The surface this binder is modelled to cover is mostly helical, with a few loop residues alongside. It belongs to a sterol carrier protein from an unclassified Caballeronia, and the sequence may be just one domain.

Target: MTQTPPDHAPIPARAWFQRFAGHLEQDDDFRAHGRWLTARIAYRCDQQTVVMQIDRGIVLDVVEGYSESDYLISGTREQWNVLFEAGWGLVRLYRTGTLTVRADPVRLMQNWKALFFITEAMRHFSGHA

Starting minibinder, 89 residues: MESRRLRLTITDDGKEYIVKLDDSDVSIEDEVDDDDGLSFKITLRGVEVQIMPNPDGGPPDYLIVIKDKETGKVLRSFKTDDWRVEELD

The two are predicted to dock like this:
Amino acid sequence: MTQTPPDHAPIPARAWFQRFAGHLEQDDDFRAHGRWLTARIAYRCDQQTVVMQIDRGIVLDVVEGYSESDYLISGTREQWNVLFEAGWGLVRLYRTGTLTVRADPVRLMQNWKALFFITEAMRHFSGHA
Amino acid sequence: MESRRLRLTITDDGKEYIVKLDDSDVSIEDEVDDDDGLSFKITLRGVEVQIMPNPDGGPPDYLIVIKDKETGKVLRSFKTDDWRVEELD
Repeated sequence: MTQTPPDHAPIPARAWFQRFAGHLEQDDDFRAHGRWLTARIAYRCDQQTVVMQIDRGIVLDVVEGYSESDYLISGTREQWNVLFEAGWGLVRLYRTGTLTVRADPVRLMQNWKALFFITEAMRHFSGHA
Repeated sequence: MESRRLRLTITDDGKEYIVKLDDSDVSIEDEVDDDDGLSFKITLRGVEVQIMPNPDGGPPDYLIVIKDKETGKVLRSFKTDDWRVEELD
């Protein structure tokens, strides 16, 4: 049985992330700043996780459930709603502790801009999907 | 921070500037800029490199500043989006 998520946040909807992957690969900002990105990014909302596996800016796989990842971006459902409803970018969400970003500091520095634009694309995709 | 061999490459107006981060006591800290985003401070022997959002908004989206660590004097700055950090094997 297919169900719509109970609010506006896409997480933990694997199907949403699969559709989002197509949007992300065509997003001009992500193409400019994320085409070198090779990483596994875990998005966790409460107890549920989706992992995007990206190779040189192309989303290869979307996996439900936590697995070893380079980046873990996490928060509660209410915290994720701040992204989708209030329009905050990743920097503000990180600075205020609204979302937690766990990563090796070097990897974070190398790919912060890519992560930022993935998050912007998520917000924009959710508003127009 | 573990001992790692890193290289920062900055390209500005077609010229490459390389900061070798190996063999130093390198620490990397993120700093949150209230107005413009996330910046990174790389501390080396004698110098500090700060990579921050362009205060003029952009493009280019980044300002990179290399300072003398002890005096705070700016040794060089770049406004560029063409920069990367690589781990050397």

All structures and binding outcomes here come from computation, and none has been measured. Each variant is compared with the baseline, the best design so far. The first baseline is the starting design, which has no reliable modelled placement on the target.

How does binding shift, if at all, when binder Trp83 changes to Asn? Prediction: it shifts downward. The replacement puts a small amide in place of a large aromatic ring on strand 8. Neither design docks convincingly, so contacts cannot explain the drop.

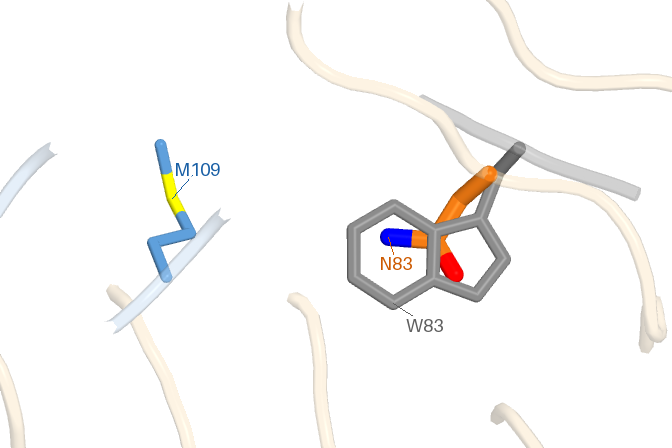
Trp83 to Asn near target Met109, with the old side chain gray, the new one orange and target residues blue. Each close-up shows one of several predicted models, with close polar atoms joined by dashes; a bond that most other predictions lack is treated as absent in the text.

Is the variant combining Leu38 to Phe and Tyr62 to Ser an improvement? Prediction: no, it is a step backward. Strand 4 gains a ring and strand 6 loses one. The placement remains uncertain, and neither replacement can be blamed individually.

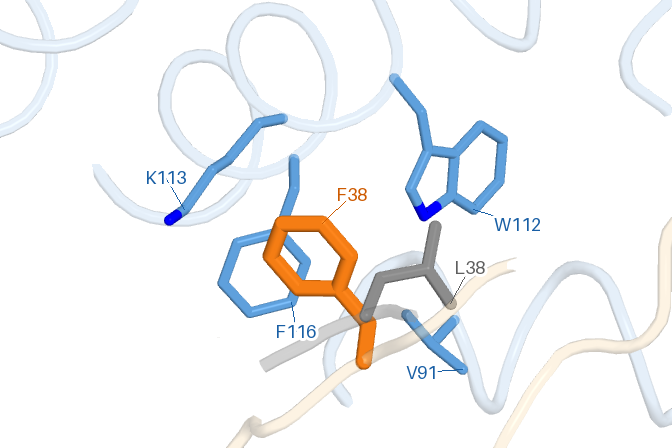
Leu38 to Phe near target Val91, Trp112, Lys113 and Phe116, with the old binder laid onto the new pose.

How does Phe40 to Ser alter recognition of the target? Prediction: recognition worsens. This strand 4 position gives up most of its hydrophobic surface, but without a trustworthy pose no particular lost contact can be named.

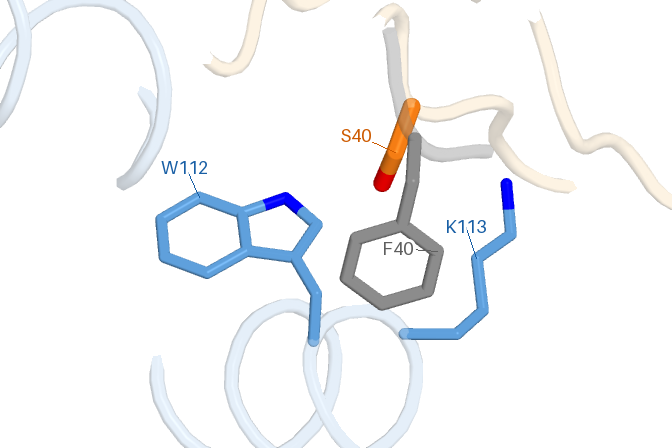
Phe40 to Ser near target Trp112 and Lys113, with the old binder laid onto the new pose.

Does Leu38 to Gln undermine the baseline? Prediction: yes, it does. A polar side chain replaces a greasy one, and the binder still finds no settled position, leaving the cause open. The starting design remains the baseline.

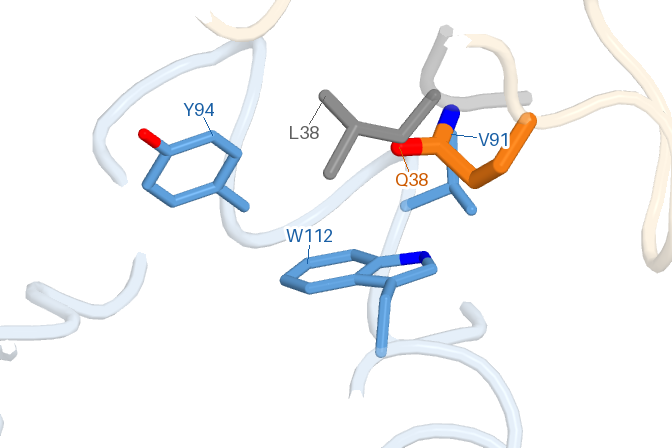
Leu38 to Gln near target Val91, Tyr94 and Trp112.

After Pro53 to Phe, does binding go down? Prediction: no, it goes up, and by a large margin. Where the proline design had no dependable pose, Phe53 on strand 5 now nestles against target Val91, Trp112, Lys113 and Phe116. The ring probably anchors the binder among these hydrophobic groups, including the carbon stem of the lysine. Removing proline may also help the strand, since it restores a backbone NH. This variant becomes the baseline.

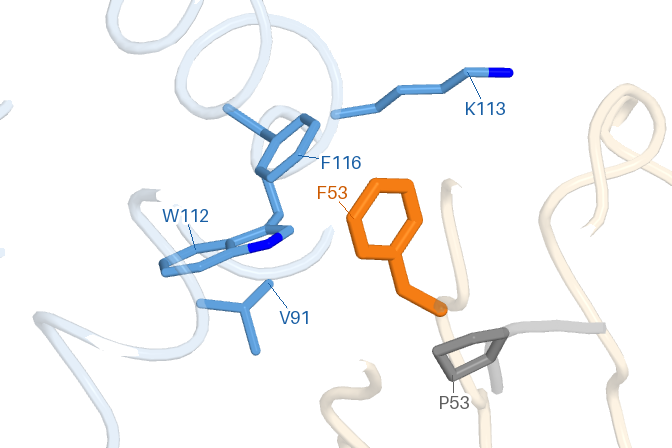
Pro53 to Phe with target Val91, Trp112, Lys113 and Phe116.

Which way does binding shift with Leu38 to Met and Trp83 to Leu together? Prediction: it shifts upward. Met38 keeps the leucine's contacts with target Val91, Tyr94 and Trp112, while Leu83 gives up the tryptophan's hold on target Met109.

The binder also repositions. Its Ile28 leaves target Leu108 for Val106 and Met109, its Asp30 hydrogen-bonds to Tyr94, and its Val26 leaves Pro105 and Val106. The new seating may explain the gain, though neither replacement can take sole credit. Both are carried forward.

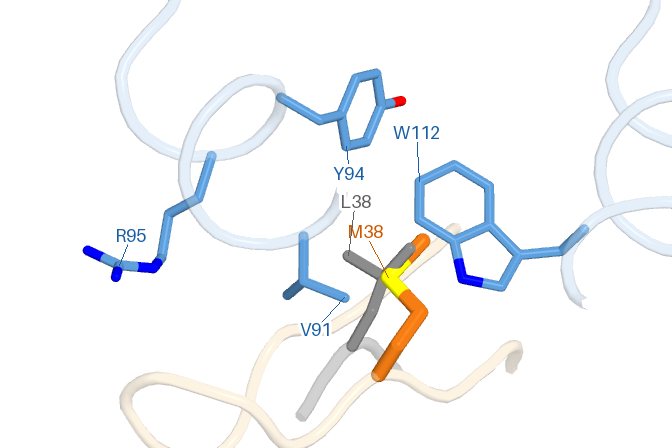
Leu38 to Met with target Val91, Tyr94, Arg95 and Trp112.

Does pairing Arg4 to Tyr with Ile51 to Val improve on the baseline? Prediction: no, it falls behind. On strand 1, Tyr4 still rests against target Val106 but cannot form arginine's salt bridge with Asp104. On strand 5, the shorter Val51 only grazes target Met109, where isoleucine packed. Either loss could matter, and a new backbone hydrogen bond between binder Asp33 and target Arg95 apparently does not compensate.

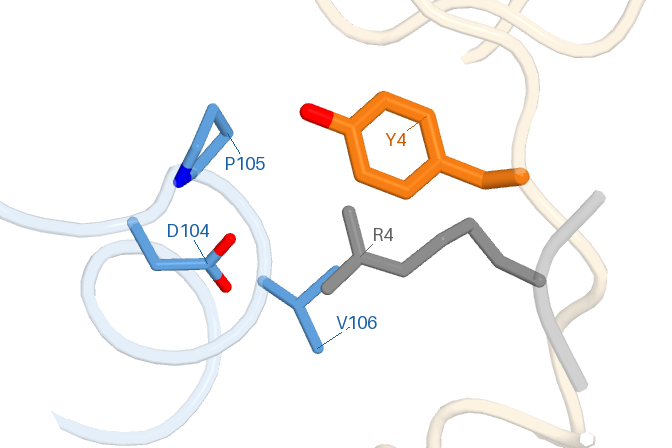
Arg4 to Tyr with target Asp104, Pro105 and Val106.

What does Phe40 to Tyr do to recognition? Prediction: it worsens sharply. Phe40 lies against target Leu108, Met109 and Trp112, whereas tyrosine keeps Leu108 and Met109 but trades Trp112 for Pro105. Binder Val32 also loses target Val91. The added hydroxyl probably fits poorly in this nonpolar spot and displaces the ring.

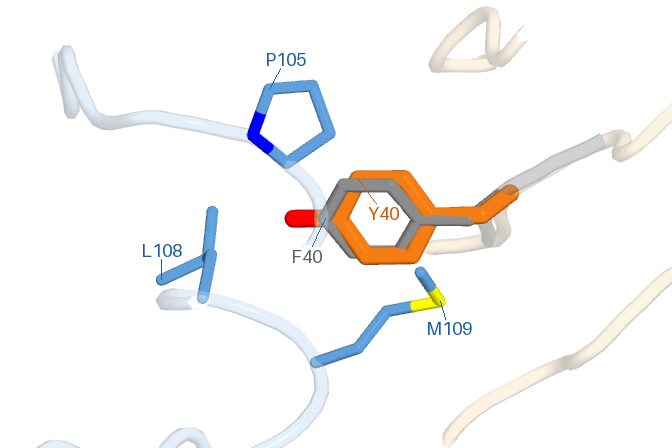
Phe40 to Tyr with target Pro105, Leu108 and Met109, the old binder laid onto the new pose.

Does Met38 to Val undercut what the baseline does well? Prediction: no, it builds on it. Valine keeps target Val91 and Trp112 and lets go of Tyr94. Meanwhile binder Val26 takes over from Ile28 against target Pro105, Val106 and Met109. Valine's compact, branched side chain suits a strand and may let the surfaces settle together more comfortably. Val38 joins Phe53 and Leu83 in the baseline.

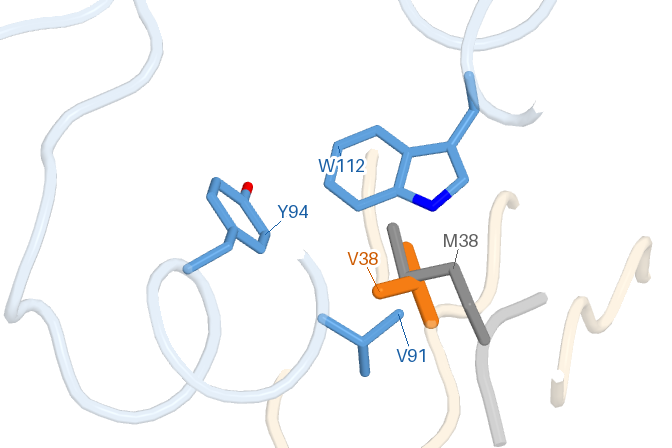
Met38 to Val with target Val91, Tyr94 and Trp112.

With Arg4 to Tyr and Phe40 to Met, does binding drop? Prediction: yes, steeply. Tyr4 again keeps target Val106 and forfeits the Asp104 salt bridge. Met40 holds only target Met109, losing Leu108 and Trp112, which suggests a flexible chain is a poor substitute for a flat ring. The damage cannot be apportioned between the replacements.

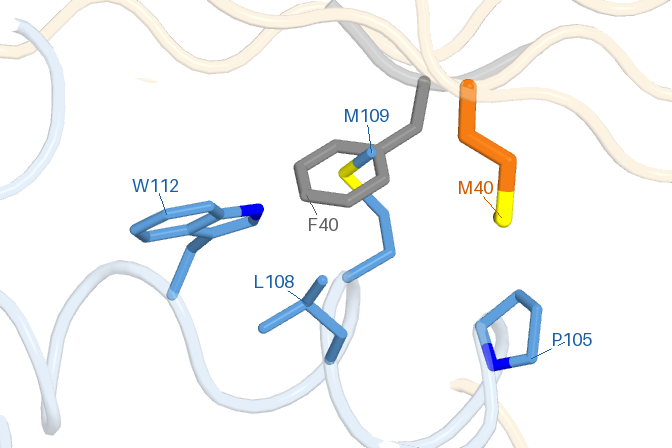
Phe40 to Met with target Pro105, Leu108, Met109 and Trp112.

Does binding shift at all with Asp33 to Glu? Prediction: it stays about where it is. This loop aspartate only brushes target Arg95, and the longer glutamate finds no lasting partner. The charge is conserved and little seems to be at stake here. The baseline is kept.

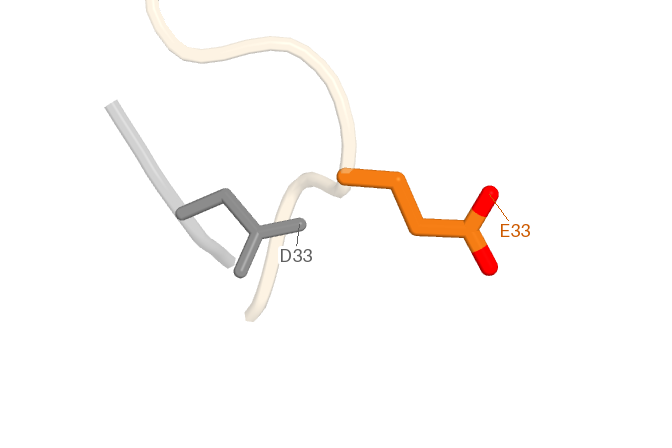
Asp33 to Glu, with the old binder laid onto the new pose and no target residue near enough to draw.

Is Ile51 to Tyr an improvement? Prediction: no, it is a large step backward. In this baseline Ile51 has only a glancing contact with target Met109, and tyrosine presses against it more fully. However, binder Val26 loses Met109, Ile28 loses Tyr94, and Asp35 loses its backbone hydrogen bond to Arg95. The bulky ring may unsettle its neighbours, at a cost that a new salt bridge from binder Asp36 to Arg95 does not repay.

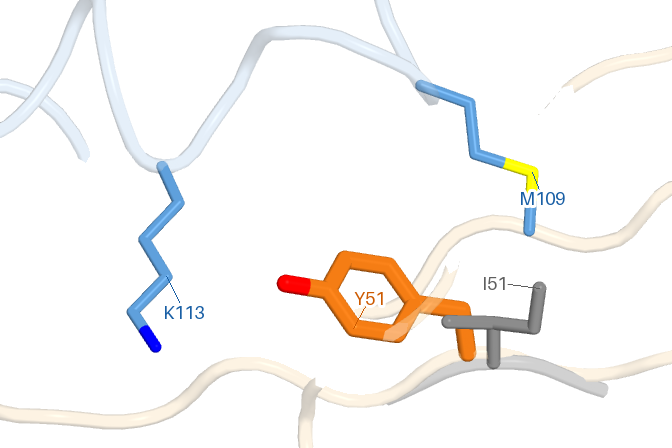
Ile51 to Tyr with target Met109 and Lys113.

How do Glu31 to Phe and Phe53 to Trp together affect recognition? Prediction: it worsens. Loop residue 31 goes from skimming target Arg95 to having no stable contact. Trp53 retains target Trp112, Lys113 and Phe116 but misses Val91, and binder Tyr62 comes away from Lys113. The larger ring may fit less neatly, although its effect is not isolated.

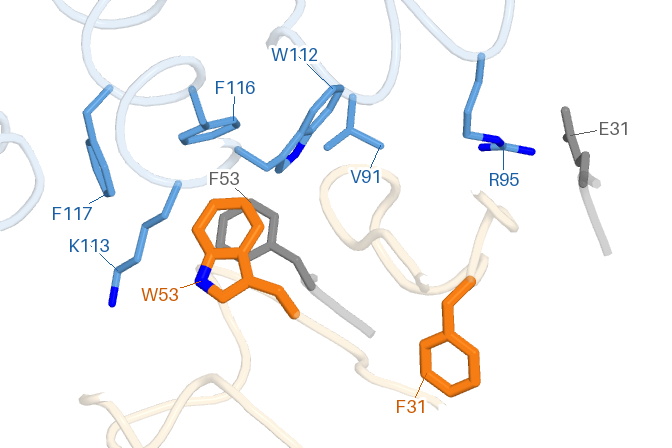
Phe53 to Trp and Glu31 to Phe with target Val91, Arg95, Trp112, Lys113 and Phe116.

Does Phe40 to Leu undermine the baseline? Prediction: yes, it weakens binding. Leucine keeps target Met109 and picks up Pro105, but reaches neither Leu108 nor Trp112. Binder Val26 and Ile42 also lose Met109. Hydrophobic character alone seems insufficient here: like tyrosine and methionine, leucine fails to preserve the Trp112 contact.

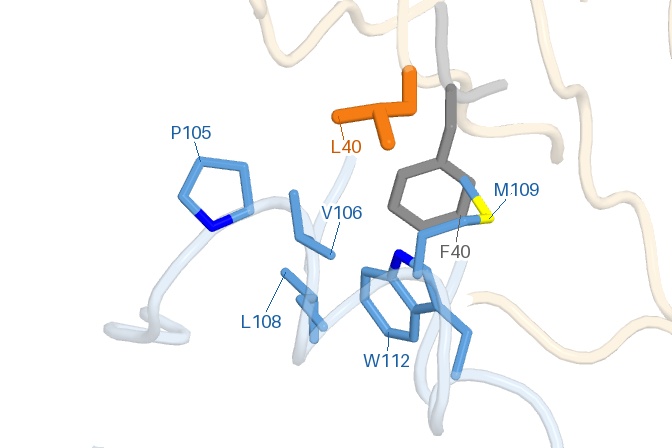
Phe40 to Leu with target Pro105, Val106, Leu108, Met109 and Trp112.

After Phe53 to His, does binding fall? Prediction: yes, it falls a long way. Histidine stays against target Trp112 and Lys113 but loses Val91 and Phe116. The binder moves, pulling its Val26 off target Pro105, Val106 and Met109. A smaller, polar ring is probably a poor match for this hydrophobic patch.

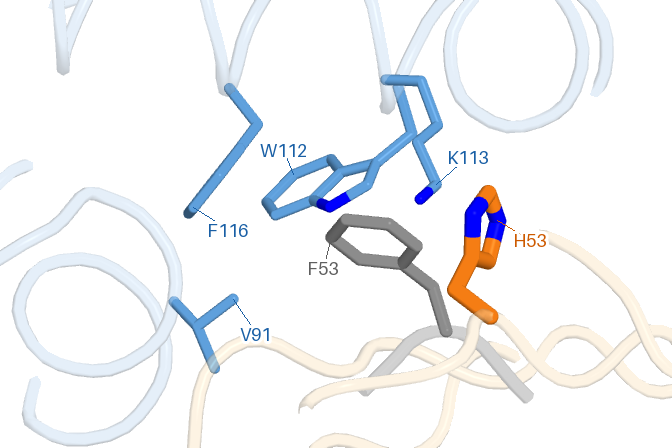
Phe53 to His with target Val91, Trp112, Lys113 and Phe116.

How does binding shift with Phe53 to Gln and Asp81 to Asn? Prediction: it shifts far downward. Of phenylalanine's partners, Gln53 keeps only target Lys113. Loop residue 81 loses its backbone hydrogen bond to that lysine, and the binder again slides, breaking the same Val26 contacts. The result is consistent with polarity being unwelcome at 53, but Asn81 may contribute.

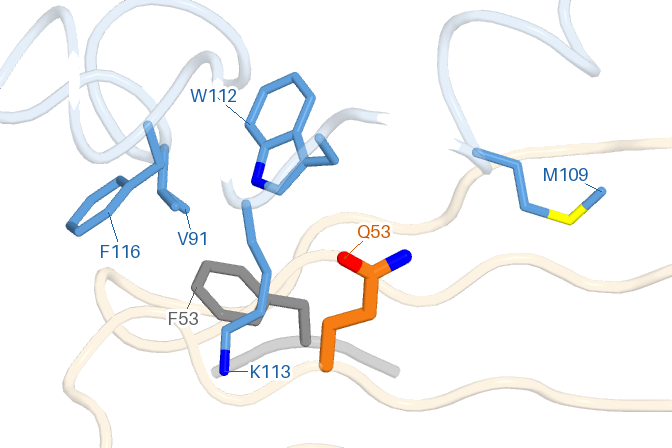
Phe53 to Gln with target Val91, Met109, Trp112, Lys113 and Phe116.

Is Phe53 to Ala better than the baseline? Prediction: no, it is a step backward. Alanine scarcely reaches target Trp112 and Lys113, loses Val91 and Phe116, and brings a similar displacement of binder Val26. The decline is milder than with histidine, suggesting that leaving this patch unfilled costs less than placing a polar group in it.

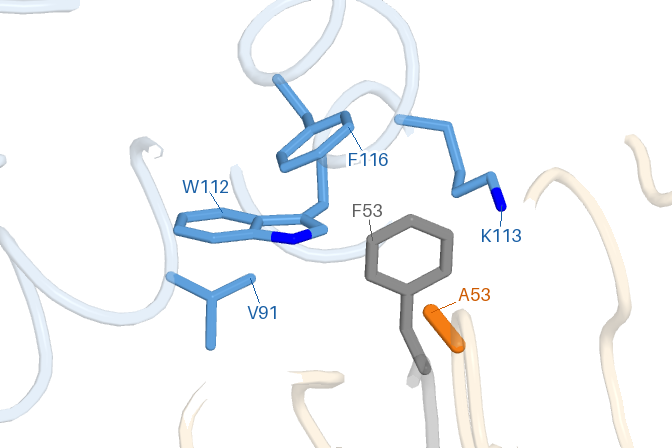
Phe53 to Ala with target Val91, Trp112, Lys113 and Phe116.

How does Asp35 to Asn alter recognition? Prediction: it is essentially unchanged. Loop residue Asp35 has a backbone hydrogen bond with target Arg95, which fades to a light touch with asparagine. Neither that bond nor the negative charge appears essential. The baseline keeps Asp35.

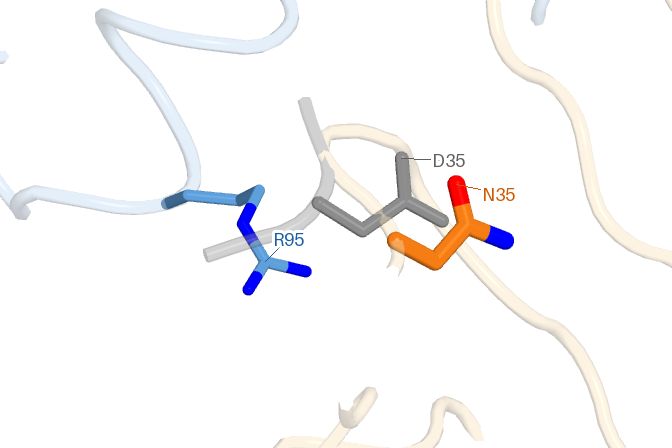
Asp35 to Asn with target Arg95.

Does Val85 to Ile detract from the baseline? Prediction: no, it keeps pace. On strand 8, isoleucine preserves valine's packing and backbone hydrogen bond with target Gln110, and also reaches Met109. The extra contact brings no clear predicted benefit, so Val85 stays.

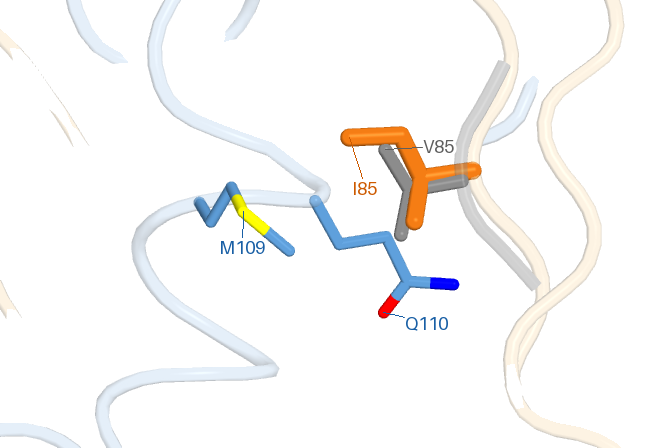
Val85 to Ile with target Met109 and Gln110.

The best design overall carries Leu38 to Val, Pro53 to Phe and Trp83 to Leu. It is predicted to bind far better than the starting design, with a confidently modelled interface.

Final design: MESRRLRLTITDDGKEYIVKLDDSDVSIEDEVDDDDGVSFKITLRGVEVQIMFNPDGGPPDYLIVIKDKETGKVLRSFKTDDLRVEELD

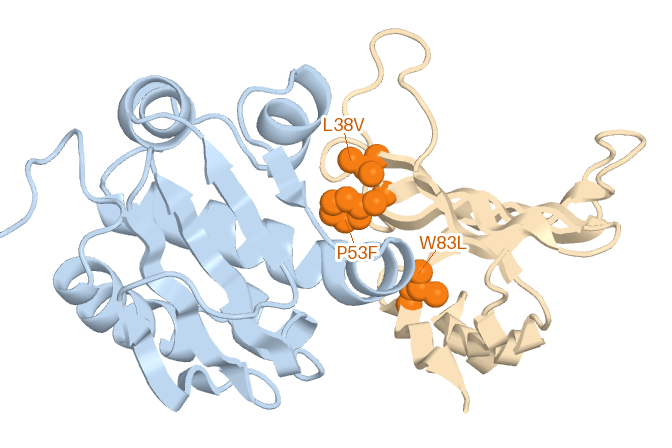
The whole final complex, with the target pale blue, the binder pale orange and side chains that differ from the start as orange spheres.

For this target, the predictions favor a hydrophobic centre built on phenylalanines at binder positions 53 and 40. Phe53 covers target Val91, Trp112, Lys113 and Phe116, while Phe40 covers Leu108, Met109 and Trp112. Beside them, compact valine is preferred to methionine at 38, and binder Val26, Ile28 and Ile42 extend the nonpolar surface. Leu83 makes no steady contact when introduced, and its separate value is unknown.

Around that centre, the model pairs binder Arg4, Asp61 and Asp82 with target Asp104, Lys113 and Arg35 respectively, and places backbone hydrogen bonds at target Arg95, Gln110 and Lys113. Keeping Arg4 looks prudent, though it is never changed alone. Conservative replacements at binder positions 33, 35 and 85 make little predicted difference.

The predictions argue against proline, alanine or polar side chains at 53, a hydroxyl or a nonaromatic side chain at 40, and a bulky ring at 51. They favor a close fit around target Trp112 and Met109 over simply adding contacts.